# Mutating a minibinder against an Azospirillum esterase/acetylhydrolase

Target esterase/acetylhydrolase: MPLPHLSQRIAAGLPVRIVAIGSSSTAGAGASAPDRAYPARLAHYLGERFRNAEVMVLNRGINGETDDQTERRLDADALSAKPDLVIWQVGANTALRDGDQELSERSVRQGVARLRAAGVDVALMDLQYAPRMLEKAGAAPMLARIAGIAADQHVGLFRRFDAMRSLVEKRGMAMTDLIGPDGVHQNDGGYDCVARLLAAGIEDAVSIHNSGLGR

Starting binder, 67 residues: MSEEEEDKAFFINPEEGGIDPEEAEGLLELYAKQAKSFEEFLKWARAFRINLSEEELRELYEELKKR

This is the structural model for those sequences.
């Protein structure tokens, strides 16, 4: 199970600490205020879903970071907070800048292994569904790399790209409901929707674990 | 699939198996249009562990490319 530590804390009714780490999508670029970035909205939705536990989500996003830069600060900015779960948003700047996808993959693999060795639950978050990302031939292979990492290392994956695409293509939202005027960064609506769908997925994973797999 | 069931589907636990193709429809459409060959499409689809055989993925690839 990719979230055993978080699930045990929730079942015990103990306080839960989540670190959200990554780049602009985590930091909240495009949000009107910090409490509209996805980490703050996630805390809100998880608080509604896990009424028996206090949930805190720490925002450790830094605008502009590549995955190798984030990897170098995992100890200082994630593990030092003693989290139950780290959600690591990866790949976006490498895809947008036509950067080194092999370096990104190695860095994320090494970072995930380090977090798992520390006993922390891990989930990756992939690319935003945004006009400037859709222009990039590197988006498709980066999405595949991120999925492969999550599968190979047995950690969770939030498929943000497909979640946002579904809202636009199947549920009647406009791209401008999710993405701001620069065509890259989510706006308040985009962060809120991502947080809501991520909270639903996390609750589902916790429910499966806590429904008695150890019986 | 209900909206709540759909909401939950975007978080993958890869230890419990793959993704059903209806959960990844949009991703598979993107892959089919951008891949330069079936082999590239297959490589990308396998990273998501889509619950289809290679022959089923080939049929899907050929269908999706026609759209």
């Amino acid at each position: 199970m990719p979230l055993p530590h978080l699930s045990q804390r929730i079942a015990a009714g103990l306080p839960v600490r989540i670190v959200a780490i990554g780049s602009s999508s985590t930091a909240g670029a495009g949000a009107s205020a910090p409490d509209r970035a996805y980490p703050a909205r996630l805390a809100h939705y998880l608080g509604e879903r896990f009424r028996n536990a206090e949930v805190m989500v720490l925002n450790r996003g830094i605008n502009g970071e590549t995955d190798d830069q984030t990897e170098r600060r995992l100890d200082a900015d994630a593990l030092s907070a003693k989290p139950d779960l780290v959600i690591w948003q990866v790949g976006a700047n490498t895809a947008l800048r036509d950067g080194d996808q092999e370096l990104s993959e190695r860095s994320v693999r090494q970072g995930v292994a380090r977090l798992r060795a520390a006993g922390v639950d891990v989930a990756l978050m992939d690319l935003q569904y945004a006009p400037r990302m859709l222009e990039k031939a590197g988006a498709a292979p980066m999405l595949a790399r991120i999925a492969g990492i999550a599968a190979d290392q047995h950690v969770g994956l939030f498929r943000r790209f497909d979640a946002m695409r579904s809202l636009v293509e199947k549920r009647g939202m406009a791209m401008t409901d999710l993405i701001g005027p620069d065509g890259v960064h989510q706006n308040d609506g985009g962060y809120d929707c991502v947080a809501r769908l991520l909270a639903a997925g996390i609750e589902d994973a916790v429910s499966i674990h806590n429904s008695g797999l150890g019986r | 699939m209900s909206e709540e069931e759909e909401d939950k589907a975007f978080f993958i636990n890869p230890e419990e198996g793959g993704i059903d193709p209806e959960e990844a429809e949009g991703l598979l459409e993107l892959y089919a249009k951008q891949a330069k060959s079936f082999e590239e499409f297959l490589k990308w689809a396998r990273a998501f562990r889509i619950n289809l055989s290679e022959e089923e993925l080939r049929e899907l690839y050929e269908e999706l490319k026609k759209r």

The target site centres on a strand containing Leu157 and Phe158, followed by Arg159. Around it lie an alanine-rich helix (Ala140, Ala144, Ala147), a nonpolar patch near Leu198, and charged residues including Arg165, Arg171 and Asp204.

All structures and outcomes here are computed, not measured. Each design mutates the baseline, meaning the best binder so far. Mutations are always in the binder, and residues numbered above 67 are always the target's.

## 1. F48Y

True or false: with F48Y, predicted binding is weaker than for the starting binder.

Result: True, so the baseline stays. In binder helix 3, Phe48 rests against Leu143, Ala147 and Arg159. Tyrosine keeps these contacts and adds a hydrogen bond to Asp126. The contacts do not readily explain the decline, though removing water from a hydroxyl may carry a cost.

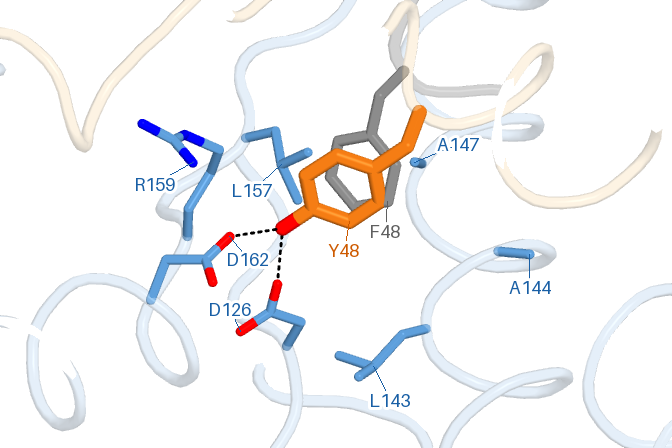
F48Y, with the old side chain gray, the new one orange, and target residues including Asp126, Leu143 and Arg159 blue. Dashes in these pictures mark polar contacts in a single prediction; the discussion ignores those that don't recur across predictions.

## 2. E6D/F10M

Does E6D/F10M tend to improve or spoil predicted binding?

Result: It spoils it badly. In binder helix 1, the shorter Asp6 loses the salt bridge to Arg171. In the following loop, Met10 keeps the backbone hydrogen bond with Arg159 but loses phenylalanine's contact with Ser166. Either the shorter reach or the missing ring could be responsible.

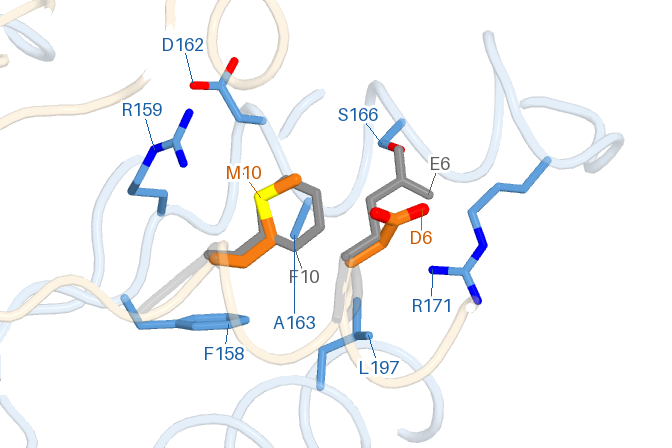
E6D/F10M with target residues including Phe158, Ser166 and Arg171.

## 3. Y31F

After Y31F, does predicted binding go down?

Result: No, it goes up, and this becomes the baseline. In binder helix 2, Phe31 still touches Ala140 but gives up tyrosine's hydrogen bond to the Ala144 backbone. A plain ring may suit this alanine-rich surface better. Elsewhere, binder Glu4 gains a salt bridge with target Arg49, and binder Phe10 reaches Leu197.

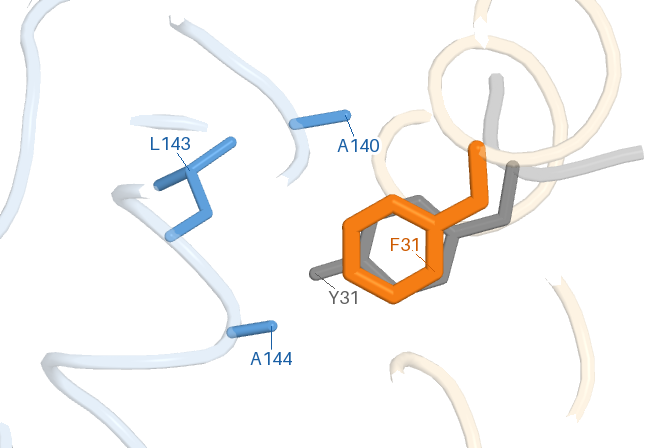
Y31F beside target Ala140, Leu143 and Ala144.

## 4. E4W/E16D

Is E4W/E16D neutral as far as modelled binding goes?

Result: Yes, roughly, and the baseline stays. In binder helix 1, Trp4 lies against Asp204, shedding both the salt bridge to target Arg49 and a like-charge approach to Glu203. These changes may cancel. Binder loop residue 16 has no lasting target contact as either acid.

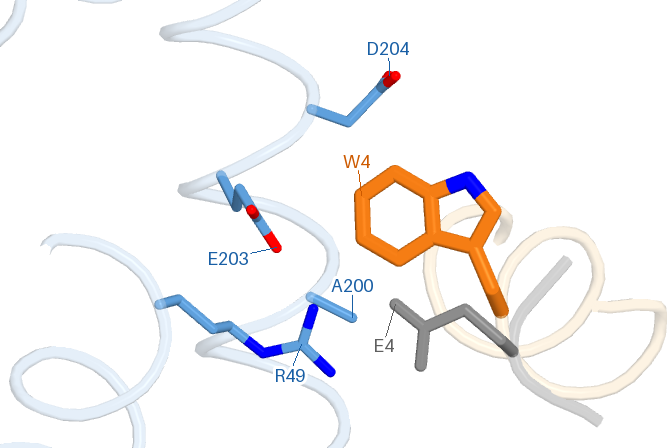
E4W near target Arg49, Glu203 and Asp204.

## 5. E29V

Is it true that E29V leaves predicted binding unaffected?

Result: No, it drops. Glu29 in binder helix 2 forms a salt bridge with Arg165, whereas the short, uncharged valine finds no steady partner. Binder Leu30 also loses Ala139. The charge pair probably helps hold this helix against the target.

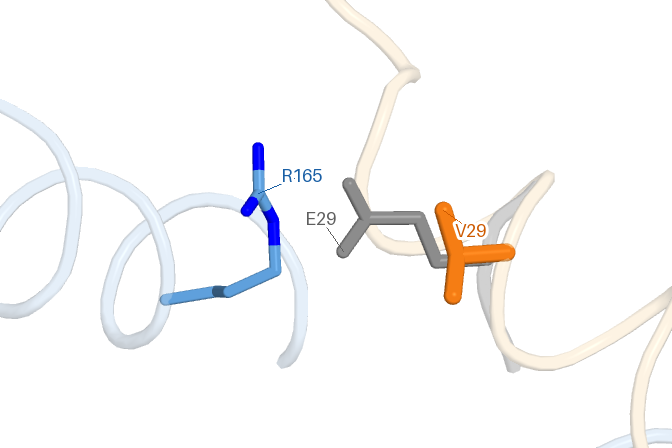
E29V with target Arg165.

## 6. Q34N

How would you characterise the predicted outcome of Q34N?

Result: Essentially unchanged, so it is not kept. Gln34 in binder helix 2 hydrogen-bonds to the backbones of Lys136 and Ala140 and touches Ala137 and Ala140. The shorter asparagine retains only packing against Ala140. Those bonds may add little because water can replace them.

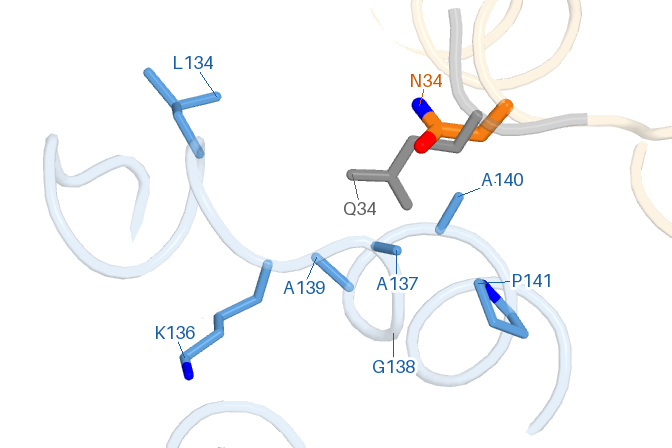
Q34N near target Lys136, Ala137 and Ala140.

## 7. K8H/F11I

True or false: with K8H/F11I, the binder is no longer expected to bind as well as the baseline.

Result: True. Binder loop residue Phe11 nestles among target Leu3, Ala123, Gly156 to Phe158, Leu198, Gly201 and Ala205. Isoleucine reaches only Phe158 and Gly201. In helix 1, His8 replaces lysine's salt bridge to Asp204 with a hydrogen bond. An underfilled pocket is a plausible cause, but either mutation may contribute.

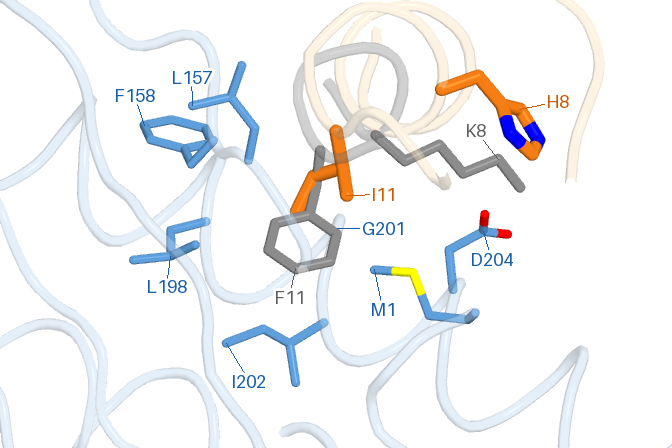
K8H/F11I with target residues including Phe158, Gly201 and Asp204.

## 8. E22K/F31E

Would you expect E22K/F31E to help or harm binding?

Result: It is predicted to harm it greatly. In baseline helix 2, Glu22 makes a backbone hydrogen bond with Lys170 and Phe31 touches Ala140. The mutant cannot be placed reliably, so its contacts are unknown. A carboxylate facing nonpolar surface could be costly, as could a lysine near Lys170.

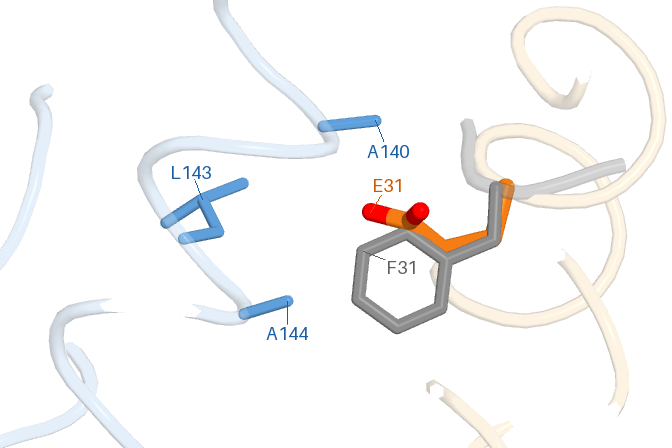
F31E laid onto the earlier design's pose, beside target Ala140, Leu143 and Ala144.

## 9. G26E

Does modelled binding fall after G26E?

Result: Yes, sharply. Gly26 in binder helix 2 only grazes Phe161, Asp162 and Arg165. Glutamate lies against Arg165 and Lys170, but binder Leu27 loses its backbone hydrogen bond to Asp162 and Leu30 loses Ala139. Despite the complementary charge, a side chain here probably prevents close approach.

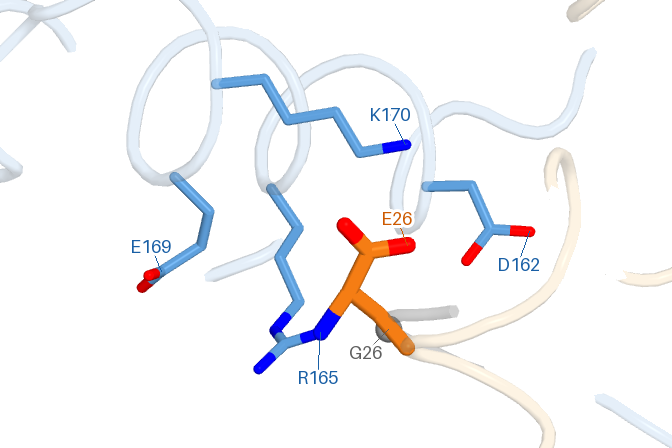
G26E among target Asp162, Arg165, Glu169 and Lys170.

## 10. F10Y/I12K

Is F10Y/I12K a neutral change for predicted binding?

Result: No, it is beneficial, and both mutations join the baseline. In the binder loop, Tyr10 keeps most of the ring's packing, trades Leu197 for Arg159, and adds a hydrogen bond to Ser166. Lys12 loses isoleucine's packing against Leu157 and Arg159 but preserves the backbone bond with Leu157. The new hydroxyl may explain the gain, though neither mutation is tested alone.

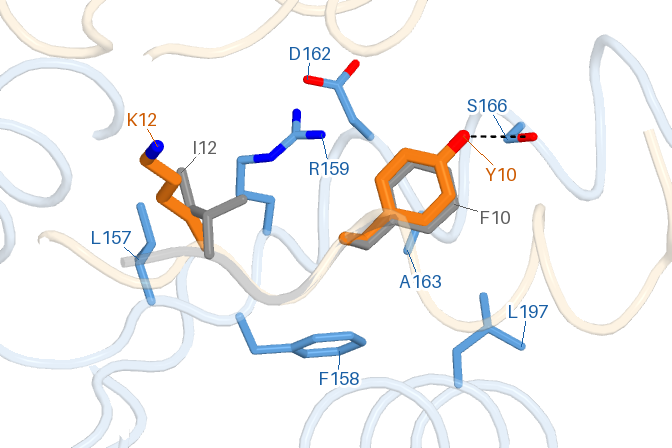
F10Y/I12K with target residues including Leu157, Arg159 and Ser166.

## 11. E15M

Would E15M leave computed binding unaffected?

Result: Yes, essentially, and the baseline stays. Binder loop residue Glu15 touches target Met1 and hydrogen-bonds to its backbone, while Met15 only brushes it. Chain ends are often mobile, so this contact may be worth little.

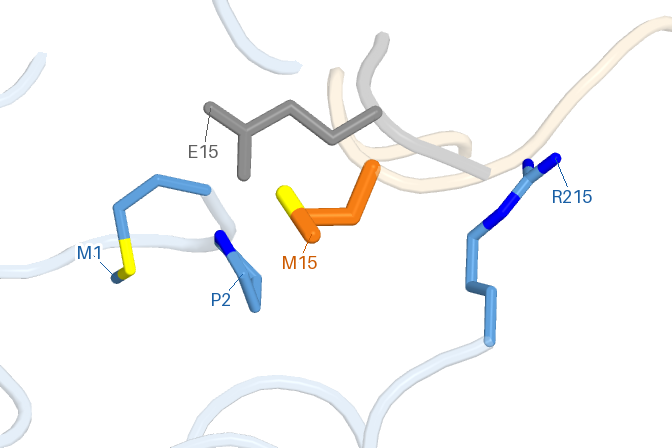
E15M near target Met1, Pro2 and Arg215.

## 12. G26A/F31L

What is the predicted binding outcome of G26A/F31L?

Result: Severely impaired. In binder helix 2, Ala26 meets Arg165 but loses the backbone hydrogen bond that glycine now makes to Asp162. Leu31 still touches Ala140. Crowding at position 26 would agree with design 9, although losing the ring at 31 may also matter.

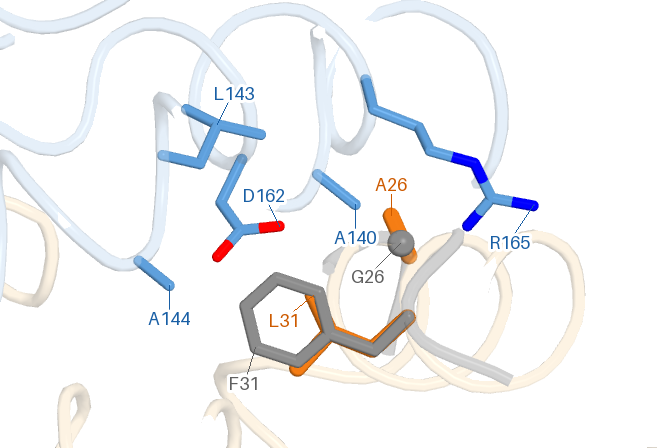
G26A/F31L with target residues including Ala140, Asp162 and Arg165.

## 13. F48Y

True or false: on the current baseline, F48Y weakens predicted binding.

Result: False; it strengthens it and is carried forward. Binder Tyr48 keeps Leu143, Ala147 and Arg159, loses Ala144, and this time makes no bond to Asp126. Salt bridges appear from binder Glu23 to Arg159 and from binder Arg49 to Asp152, and may account for the gain. The contrast with design 1 suggests that tyrosine's value depends on the mutations adopted since.

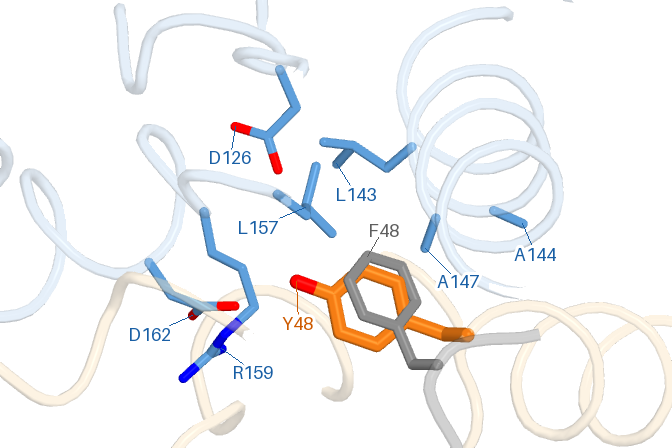
F48Y with target residues including Leu143, Ala147 and Arg159.

## 14. Y10R/P14L

Does Y10R/P14L tend to improve or spoil modelled binding?

Result: It spoils it greatly. In the binder loop, Arg10 keeps tyrosine's hydrogen bonds but puts a positive charge beside Arg159. Leu14 leaves proline's partners, His154 and Val155, for Ala147, Ala151 and Leu157, while binder Phe11 loses Leu198. Repulsion, a reshaped loop, or both could be responsible.

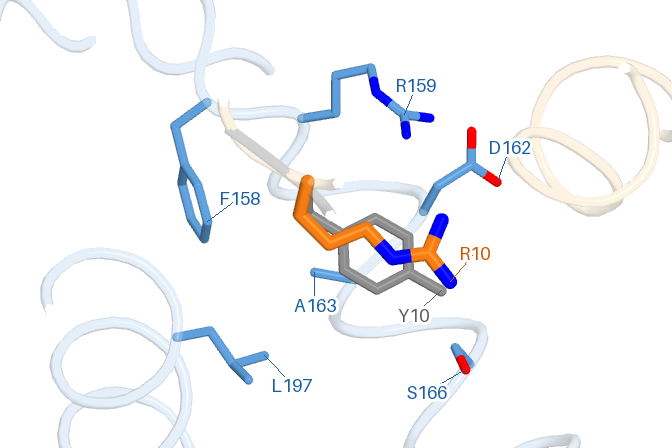
Y10R near target Phe158, Arg159 and Ser166.

## 15. R49E

After R49E, does predicted binding decline?

Result: Yes. Binder Arg49, in the loop after helix 3, touches Ala151 and pairs with Asp152. Glutamate cannot form that salt bridge and scarcely reaches Ala151. Binder Glu23 also loses its bridge to Arg159, so both bridges gained in design 13 disappear, which supports their importance.

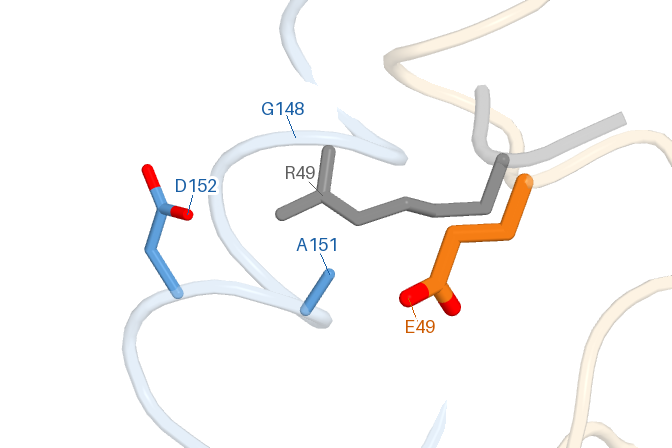
R49E beside target Gly148, Ala151 and Asp152.

## 16. E23D/L30M

Is E23D/L30M expected to be neutral for binding?

Result: No, it is predicted to be strongly detrimental. In binder helix 2, Met30 keeps leucine's contacts and adds Leu143. Asp23 retains the backbone bond to Arg159 but loses the salt bridge. Binder Glu25 loses its bridge to Arg165, and Gly26 its bond to Asp162. Either conservative swap might unseat the helix.

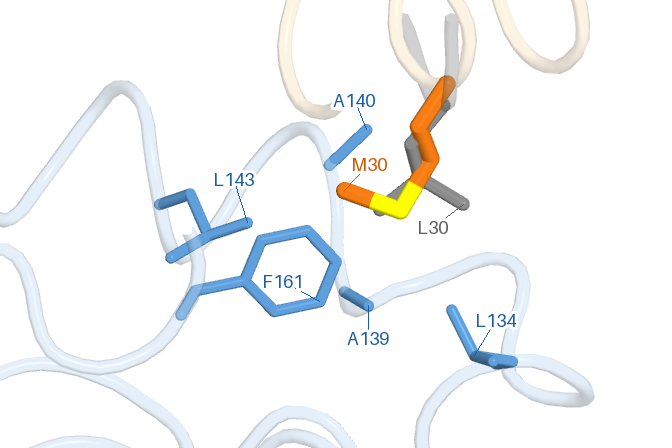
L30M among target Ala139, Ala140, Leu143 and Phe161.

## 17. A9T/I19G

How would you characterise predicted binding with A9T/I19G?

Result: Greatly impaired. At the end of binder helix 1, Thr9 loses alanine's backbone hydrogen bond to Arg159. In the loop, Gly19 loses isoleucine's packing against that same arginine. Binder Glu4 and Glu6 lose their salt bridges, and new contacts from binder Met1 apparently do not compensate. Threonine's branching or glycine's flexibility could disturb this segment.

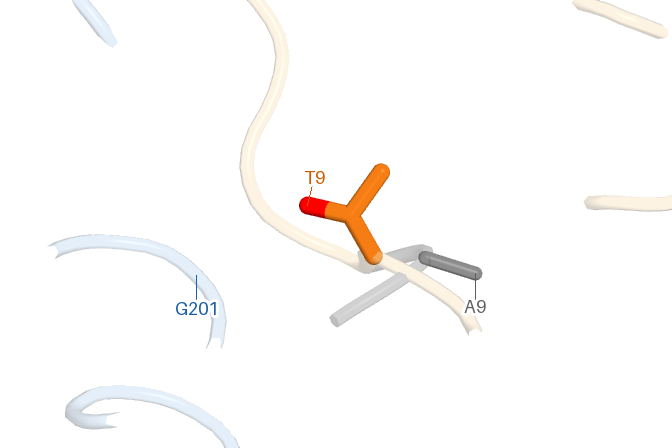
A9T beside target Gly201.

## What this target wants

The best binder is design 13, which carries F10Y/I12K/Y31F/F48Y and is predicted to bind far better than the start, with a confidently modelled interface.

Final binder: MSEEEEDKAYFKNPEEGGIDPEEAEGLLELFAKQAKSFEEFLKWARAYRINLSEEELRELYEELKKR

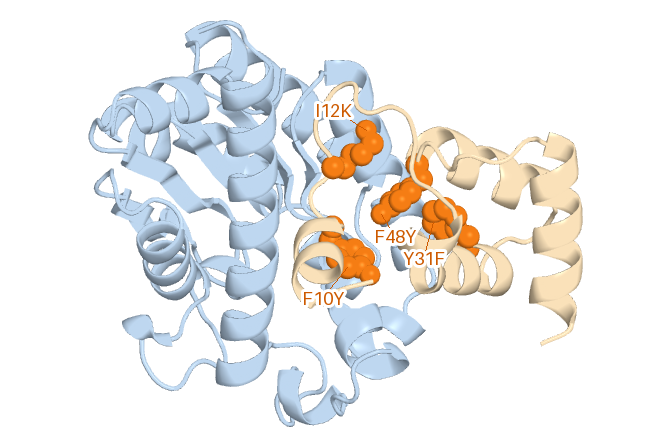
The final complex, with the target pale blue, the binder pale orange and the F10Y/I12K/Y31F/F48Y side chains as orange spheres.

The predictions favor a binder loop whose positions 10 and 12 pair backbone to backbone with target Arg159 and Leu157. Tyrosine suits position 10, lysine is accepted at 12, and phenylalanine at 11 fills the nonpolar pocket, though this evidence comes from paired mutations.

Along binder helix 2, they favor glycine at 26, phenylalanine at 31, and glutamate at 29 and probably 23, reaching Arg165 and Arg159 respectively. Farther on, they favor arginine at 49 facing Asp152 and a ring at 48, with tyrosine preferred only in the later background. Binder positions 4, 15, 16 and 34 tolerate the changes tried.

The predictions argue against adding a side chain at 26 or breaking the charge pairs at 29 and 49. More tentatively, they disfavor removing the rings at 10, 11 and 31 or disturbing the contacts around target Arg159.